# Reading a nanobody interface with a histidine kinase, edit by edit

The target, a histidine kinase from Acetobacteraceae (possibly a single domain of it): MQINRRSASEASLVQDGRELLDLTAVEAGEAEFAQLLDRLEAWLAMAGGAPRIALAYREGLLGQVEADLPLQLLVVEEDPHDDPPLRLLRRSVPAGPAALEAMLAVTERRLQAQPGRAP

The starting nanobody: ELQLVESGGGLVQAGGSLTVSCAASGFTFSDYVMGWSRQAPGKERELVAAISDLLIAALADTVKGRFTISRDNAKNTLYLQMNSLKPEDTAMYYCAASTRFEALFFAGEFDYWGQGTQVTVSG

Modelled complex:
Amino acid sequence: MQINRRSASEASLVQDGRELLDLTAVEAGEAEFAQLLDRLEAWLAMAGGAPRIALAYREGLLGQVEADLPLQLLVVEEDPHDDPPLRLLRRSVPAGPAALEAMLAVTERRLQAQPGRAP
Amino acid sequence: ELQLVESGGGLVQAGGSLTVSCAASGFTFSDYVMGWSRQAPGKERELVAAISDLLIAALADTVKGRFTISRDNAKNTLYLQMNSLKPEDTAMYYCAASTRFEALFFAGEFDYWGQGTQVTVSG
């Protein structure tokens, strides 16, 4: 499914070359209409698969977290060698599918760079 | 308690016109996405039209140019004006409400439903 934006106040929801819905800003402002279409496009990008979360975790430290949807991340850490051995981390994560893709792209480049060092 | 009560259904000849209405109560009407879905016997429910709290309207392609959705927030009433009616428009028409913007596009995203009003178009 795709959004075909015809004007600042009109758009179509299209699937396989067929228009399914006609969308019109009856009294909404142009910015409000565009924002709704941006939200719909983000929602459609996830409709074919599960929402994603990516988190970087290194040596007991939670780093960058990116997600397709806004969420509350709760991390339960249990290490019997820590004091205290049980911790709960809370983090609010805004929706950031573009940031998630960027994080994945950087990580994939790093993965490709690492295996050629071993004998 | 949230209530949605449809009215205005009936029998009409092909090419005719009909207005169905939905009286809403028990919630802040102006904050909701409101919509009309229909279900013919043996078929799945389909979205006919929806209108958001921001007055963005969605119309199914099959009714574009024939149907108009509107809302009167002062009267807590949703309307569907149906013109140039066809036998394939015959269905039970349901009023629906949601706080989620996705309901503008997908009937499955509506949370609350009325009991429906029958529209029958004879050819």
């Amino acid at each position: 499914m795709q959004i075909n934006r015809r004007s600042a106040s009109e758009a179509s929801l299209v699937q396989d070359g067929r228009e399914l819905l006609d969308l019109t800003a009856v009294e909404a402002g142009e910015a409000e209409f565009a924002q709704l279409l941006d939200r719909l496009e983000a929602w459609l990008a996830m409709a074919g698969g599960a929402p994603r979360i990516a988190l970087a975790y290194r040596e007991g430290l939670l780093g960058q977290v990116e997600a397709d949807l806004p969420l509350q991340l709760l991390v339960v850490e249990e290490d019997p060698h820590d004091d205290p051995p049980l911790r709960l981390l809370r983090r609010s994560v805004p929706a950031g599918p573009a940031a998630l893709e960027a994080m994945l792209a950087v990580t994939e480049r790093r993965l490709q760079a690492q295996p050629g060092r071993a004998p | 308690e949230l209530q949605l009560v449809e009215s205005g259904g009936g029998l009409v000849q092909a090419g005719g016109s009909l207005t169905v209405s939905c009286a809403a109560s028990g919630f802040t009407f102006s904050d909701y996405v409101m919509g009309w879905s229909r279900q013919a016997p043996g078929k799945e429910r389909e979205l006919v039209a929806a209108i958001s709290d921001l007055l963005i309207a969605a119309l199914a392609d099959t009714v574009k140019g024939r149907f108009t959705i509107s809302r009167d927030n002062a009267k807590n009433t949703l309307y569907l004006q149906m013109n140039s009616l066809k036998p394939e428009d015959t269905a039970m028409y349901y009023c629906a409400a949601s706080t989620r913007f996705e309901a503008l596009f997908f009937a499955g995203e509506f949370d609350y439903w009325g009991q429906g009003t029958q529209v029958t178009v004879s050819g």

The modelled site had two parts. Target residues Glu19 to Ala28 formed a strand and loop, along which the binder's CDR2 and adjoining framework made backbone hydrogen bonds. Nearby, a helical surface bearing target Leu36, Arg39, Leu40 and Trp43 met the binder's CDR3. Residues are numbered sequentially along each chain, not by an antibody scheme.

All structures and rankings here came from prediction, and no affinity was measured. Each round made one edit to the incumbent, the best design up to that point, and compared the two.

## CDR3 and CDR2 across the site

Round 1 put proline in place of Phe101, a CDR3 residue that lay against target Arg39 and Leu40. The variant ranked about level with the incumbent, so phenylalanine stayed. Proline touched target Leu36 and Arg39, while binder Phe105 left target Leu36 and reached Ile3, Leu13 and Leu44. This repacking may have offset the loss of the aromatic ring.

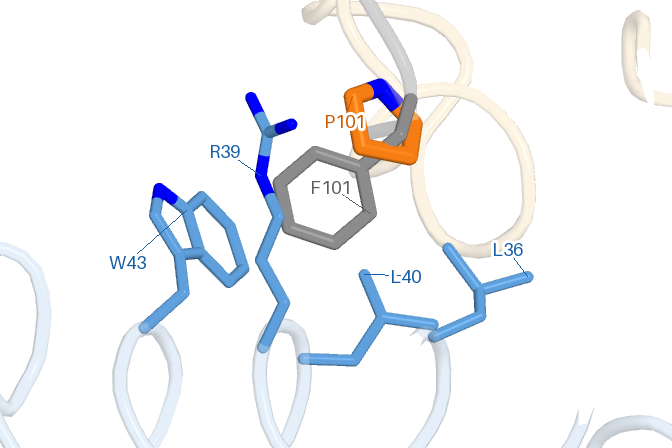
Proline in place of binder Phe101, with the old side chain gray, the new one orange, and target Leu36, Arg39, Leu40 and Trp43 blue. In every panel, a dashed line is a polar contact in that particular model; some don't hold up in repeat predictions, and the text doesn't count them.

Round 2 tried phenylalanine in place of Ala57 in CDR2, whose backbone was hydrogen-bonded to that of target Thr24. It scored below the incumbent and was dropped. The variant could not be placed reliably on the target, leaving no contacts to explain the result.

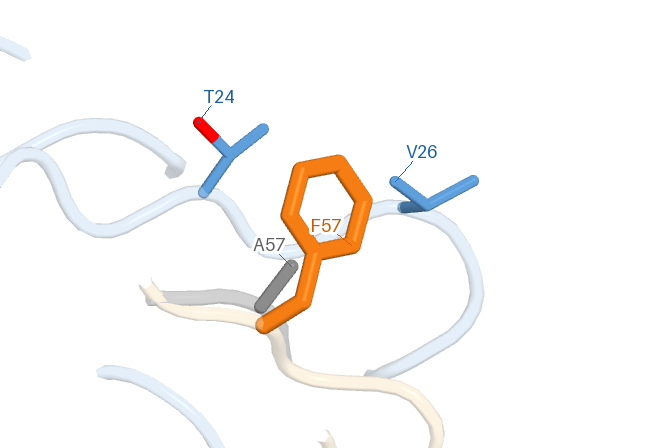
Phenylalanine in place of binder Ala57, with target Thr24 and Val26.

In round 3, methionine stood in place of Glu102, a CDR3 residue that rested on target Trp43 and hydrogen-bonded to it. The ranking hardly moved, and glutamate was retained. Methionine lacked the hydrogen bond but touched target Leu40 as well as Trp43, suggesting a roughly even trade of polar for nonpolar contact.

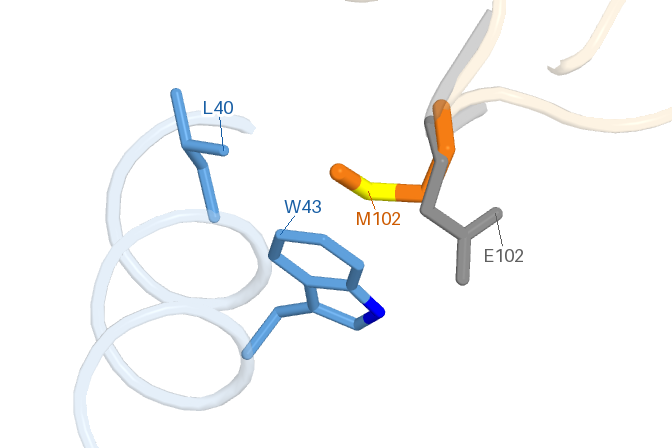
Methionine in place of binder Glu102, with target Leu40 and Trp43.

## CDR2 beside the target loop

Round 4 put histidine in place of Ile56, which nestled against target Ala28, Phe33 and Leu36. The design ranked worse and was set aside. No dependable pose emerged, but a flat, polar ring was plausibly a poor substitute for a branched hydrocarbon among these nonpolar neighbours.

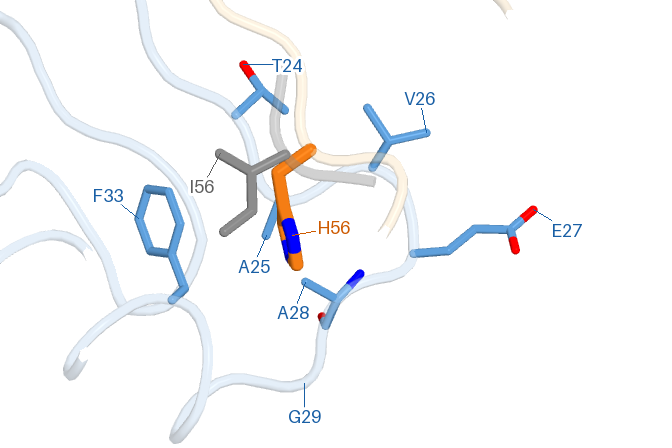
Histidine in place of binder Ile56, laid onto the earlier design's pose, with target Thr24 through Gly29 and Phe33.

Round 5 tested glycine in place of Leu55, which touched target Glu27 and made backbone hydrogen bonds with Val26 and Glu27. This variant scored above the incumbent and replaced it. Glycine gave up the packing but kept those bonds, and binder Leu54 gained a backbone hydrogen bond to target Ala28. Glycine can adopt backbone angles that strain other residues, so it may have let CDR2 follow the target loop more closely.

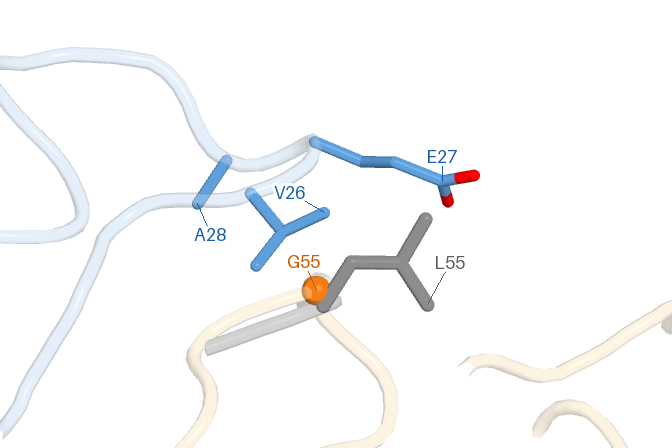
Glycine in place of binder Leu55, with target Val26, Glu27 and Ala28.

Round 6 introduced tyrosine in place of Leu54, the residue now bonded to target Ala28. The two designs ranked about equally, and leucine stayed. Tyrosine leaned on target Leu36, but the backbone bond was gone, so gain and loss may have cancelled.

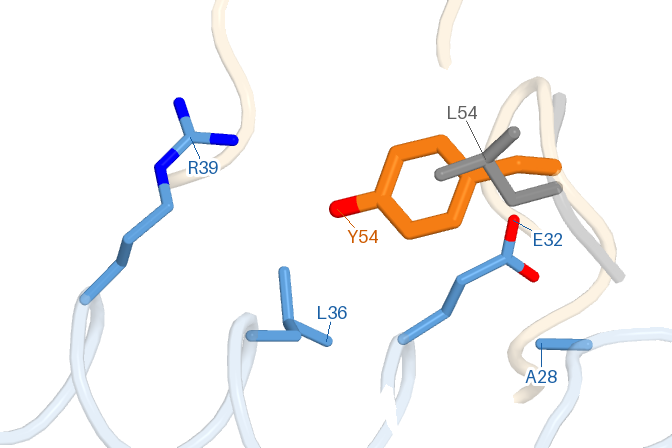
Tyrosine in place of binder Leu54, with target Ala28, Glu32, Leu36 and Arg39.

## The leucine patch between strand and helix

Round 7 put glutamate in place of Phe105, whose ring reached from CDR3 to target Leu21, Leu23, Leu36 and Leu40. It ranked worse, and the incumbent stood. The prediction gave no trustworthy arrangement of the complex. Burying a carboxylate would probably have been costly here, because leucine side chains cannot replace the hydrogen bonds it makes with water.

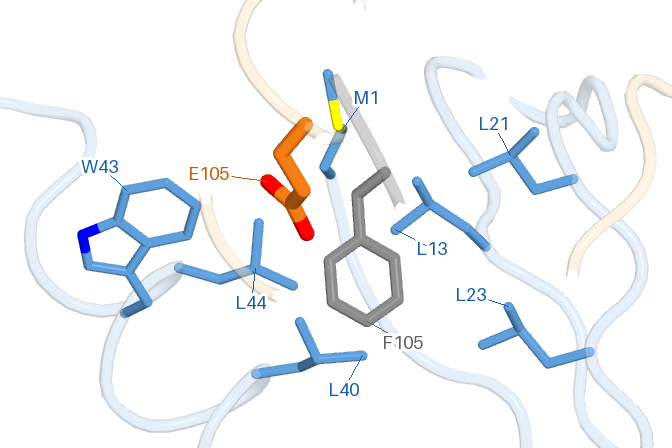
Glutamate in place of binder Phe105, with target residues including Leu21, Leu23, Leu40 and Trp43.

## Where the target strand enters the loop

Round 8 tried tyrosine in place of Ala57, whose contact was still its backbone bond to target Thr24. The design ranked far better and became the incumbent. Tyrosine preserved that bond, lay against target Val26 and Glu27, and hydrogen-bonded to Glu27. Binder Ala58 also reached target Leu21, and binder Phe106 reached target Leu13 and Leu40, although a salt bridge between binder Lys64 and target Glu19 was lost.

The contrast with phenylalanine in round 2 suggested that the hydroxyl mattered. That comparison was imperfect, however, since phenylalanine had been tested with binder Leu55 and tyrosine with Gly55.

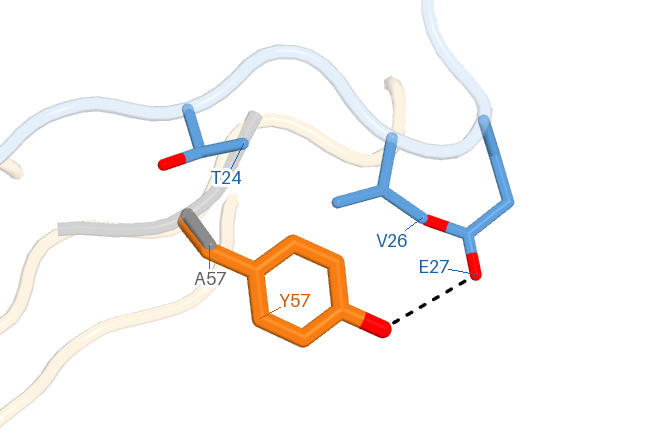
Tyrosine in place of binder Ala57, with target Thr24, Val26 and Glu27.

Round 9 put leucine in place of Tyr57, which spanned target Thr24, Val26 and Glu27. The variant scored far below the incumbent and was discarded. Leucine held on to target Thr24 and Val26 but not Glu27. Binder Gly55 lost a backbone bond it had by then formed with target Ala28, and binder Ala58 left target Leu21. Nonpolar contact with the valine was apparently no substitute for tyrosine's reach and polar tip.

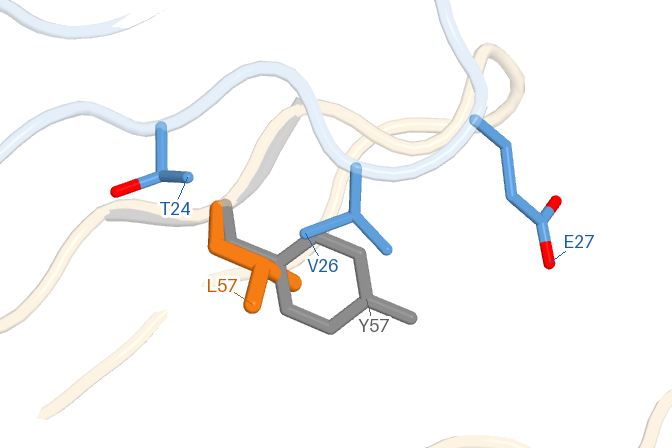
Leucine in place of binder Tyr57, with target Thr24, Val26 and Glu27.

In round 10, asparagine went in place of Gly55, whose backbone bonded to target Val26, Glu27 and Ala28. This ranked far worse, so glycine remained. With no reliable pose the cause was uncertain, though the result fitted the idea that this stretch of CDR2 sat best without a side chain at position 55.

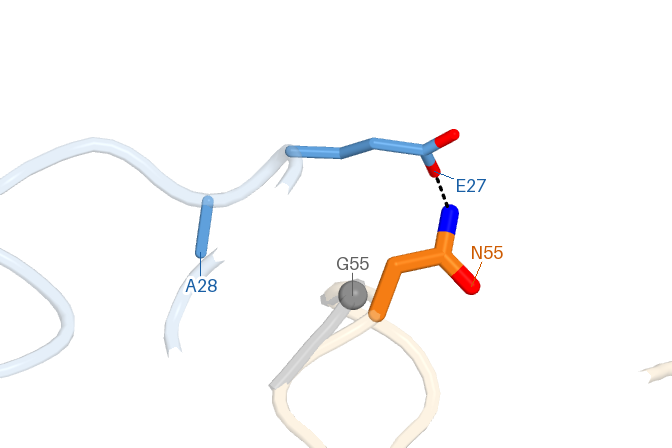
Asparagine in place of binder Gly55, with target Glu27 and Ala28.

## The helical surface and the neighbouring loop

Round 11 tested aspartate in place of Ser52, a CDR2 residue with no consistent target contact. The edit ranked better and was carried forward. Aspartate only grazed target Leu36. Elsewhere, binder Leu54 met target Glu32 and binder Phe101 met target Trp43, while binder Leu104 left target Leu36. Aspartate's own contact did not explain the gain, which may have come from a shift in how the binder's loops sat.

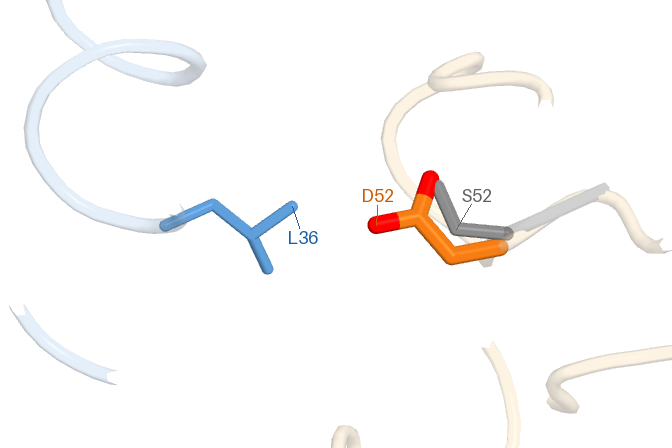
Aspartate in place of binder Ser52, with target Leu36.

Round 12 put leucine in place of Phe106, a CDR3 residue touching target Met1, Leu40 and Trp43. It scored below the incumbent and was not kept. Leucine reached only target Trp43, and binder Phe105 also moved onto that tryptophan, abandoning target Leu21, Leu23 and Leu36. A new salt bridge from binder Arg71 to target Glu27 and the return of binder Leu104 to target Leu36 did not make up the difference. The ring at 106 probably both covered nonpolar surface and helped position its neighbour.

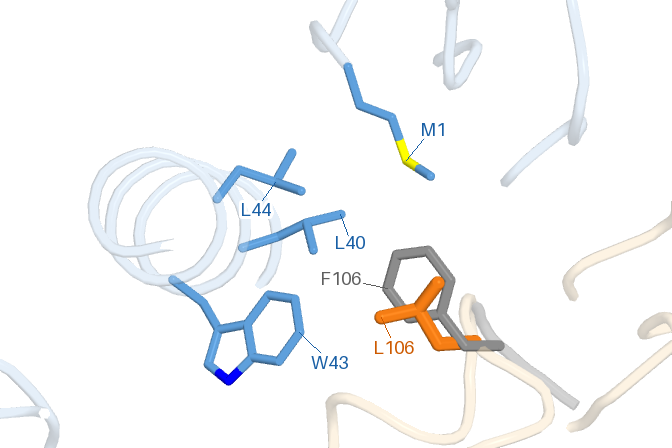
Leucine in place of binder Phe106, with target Met1, Leu40, Trp43 and Leu44.

Round 13 tried serine in place of Tyr57, which rested on target Val26 and Glu27 and hydrogen-bonded to the latter. The result ranked far worse, leaving the incumbent unchanged. Serine retained only the backbone bond to target Thr24. Binder Gly55, Ala58 and Phe106 lost their respective contacts with target Ala28, Leu21 and Leu40. A hydroxyl seemed to help here only when a long ring carried it out to target Glu27.

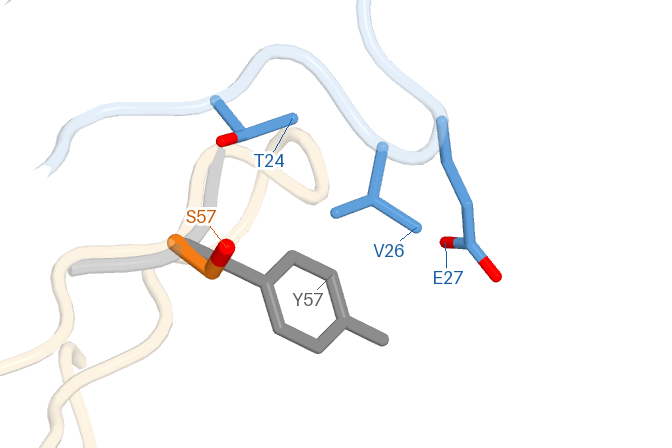
Serine in place of binder Tyr57, with target Thr24, Val26 and Glu27.

For round 14, the edit was glutamate in place of Asp52, which lightly brushed target Leu36. It scored far below the incumbent, and aspartate stayed. Glutamate made the same faint contact, but binder Gly55 lost its backbone bonds to target Val26, Glu27 and Ala28. Binder Ile56, Tyr57 and Leu104 gained packing on target Ala25, Thr24 and Leu36, respectively. Since the charge was unchanged, the extra methylene probably nudged CDR2 out of its pairing with the target loop.

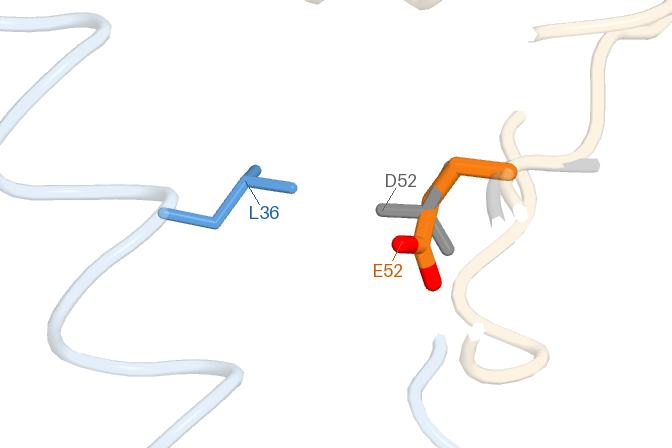
Glutamate in place of binder Asp52, with target Leu36.

## CDR3 around target Trp43

Round 15 put serine in place of Phe106, the ring lying against target Met1, Leu40 and Trp43. The variant ranked far worse and was dropped. Its position on the target was too uncertain to read contacts from. Still, serine fell further than leucine had, consistent with a need for a large nonpolar side chain.

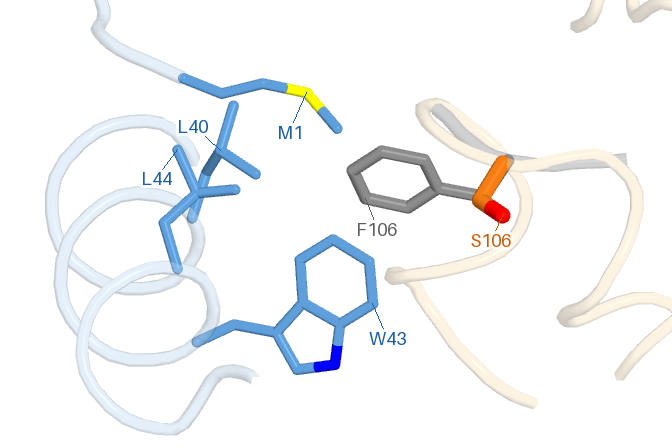
Serine in place of binder Phe106, with target Met1, Leu40, Trp43 and Leu44.

Round 16 tested aspartate in place of Glu109, a CDR3 residue in only glancing contact with target Trp43. This design scored far below the incumbent, so glutamate was kept. No credible pose was found, and so slight a contact did not explain the drop. An effect on the shape of CDR3 was one possibility.

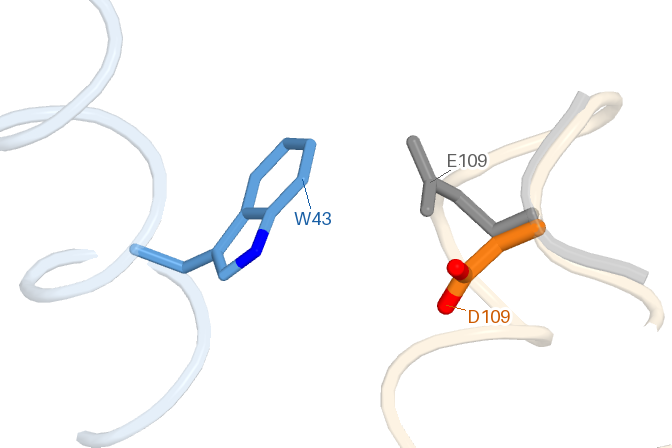
Aspartate in place of binder Glu109, laid onto the earlier design's pose, with target Trp43.

## The interface as a whole

The best design was the incumbent from round 11, with aspartate in place of Ser52, glycine in place of Leu55 and tyrosine in place of Ala57. It ranked far better than the start, and its interface was predicted with moderate confidence.

Its sequence: ELQLVESGGGLVQAGGSLTVSCAASGFTFSDYVMGWSRQAPGKERELVAAIDDLGIYALADTVKGRFTISRDNAKNTLYLQMNSLKPEDTAMYYCAASTRFEALFFAGEFDYWGQGTQVTVSG

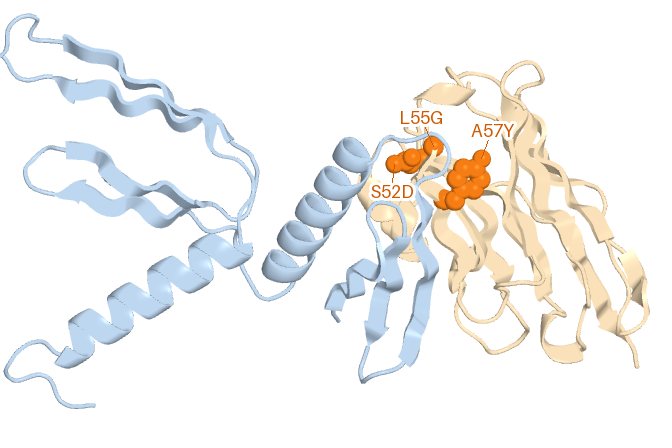
The whole final complex, with the target pale blue, the binder pale orange, and side chains that differ from the start as orange spheres.

Along the target's strand and loop, the predictions favored backbone pairing: binder Asp61, Leu59 and Tyr57 with target Leu20, Asp22 and Thr24, continuing through binder Gly55 and Leu54 to target Ala28. They preferred glycine at binder position 55, nonpolar isoleucine at 56, and at 57 a tyrosine able both to cover target Val26 and to hydrogen-bond to Glu27.

On the target's leucine patch and Trp43, they favored the large aromatic rings of binder Phe105 and Phe106, whereas binder positions 101 and 102 each tolerated the one alternative tried. They disfavored a polar ring at 56, a negative charge at 105, and smaller side chains at 57 or 106. Even at the margins of the contact, the predictions did not treat the acidic residues as interchangeable, favoring aspartate at binder position 52 and glutamate at 109.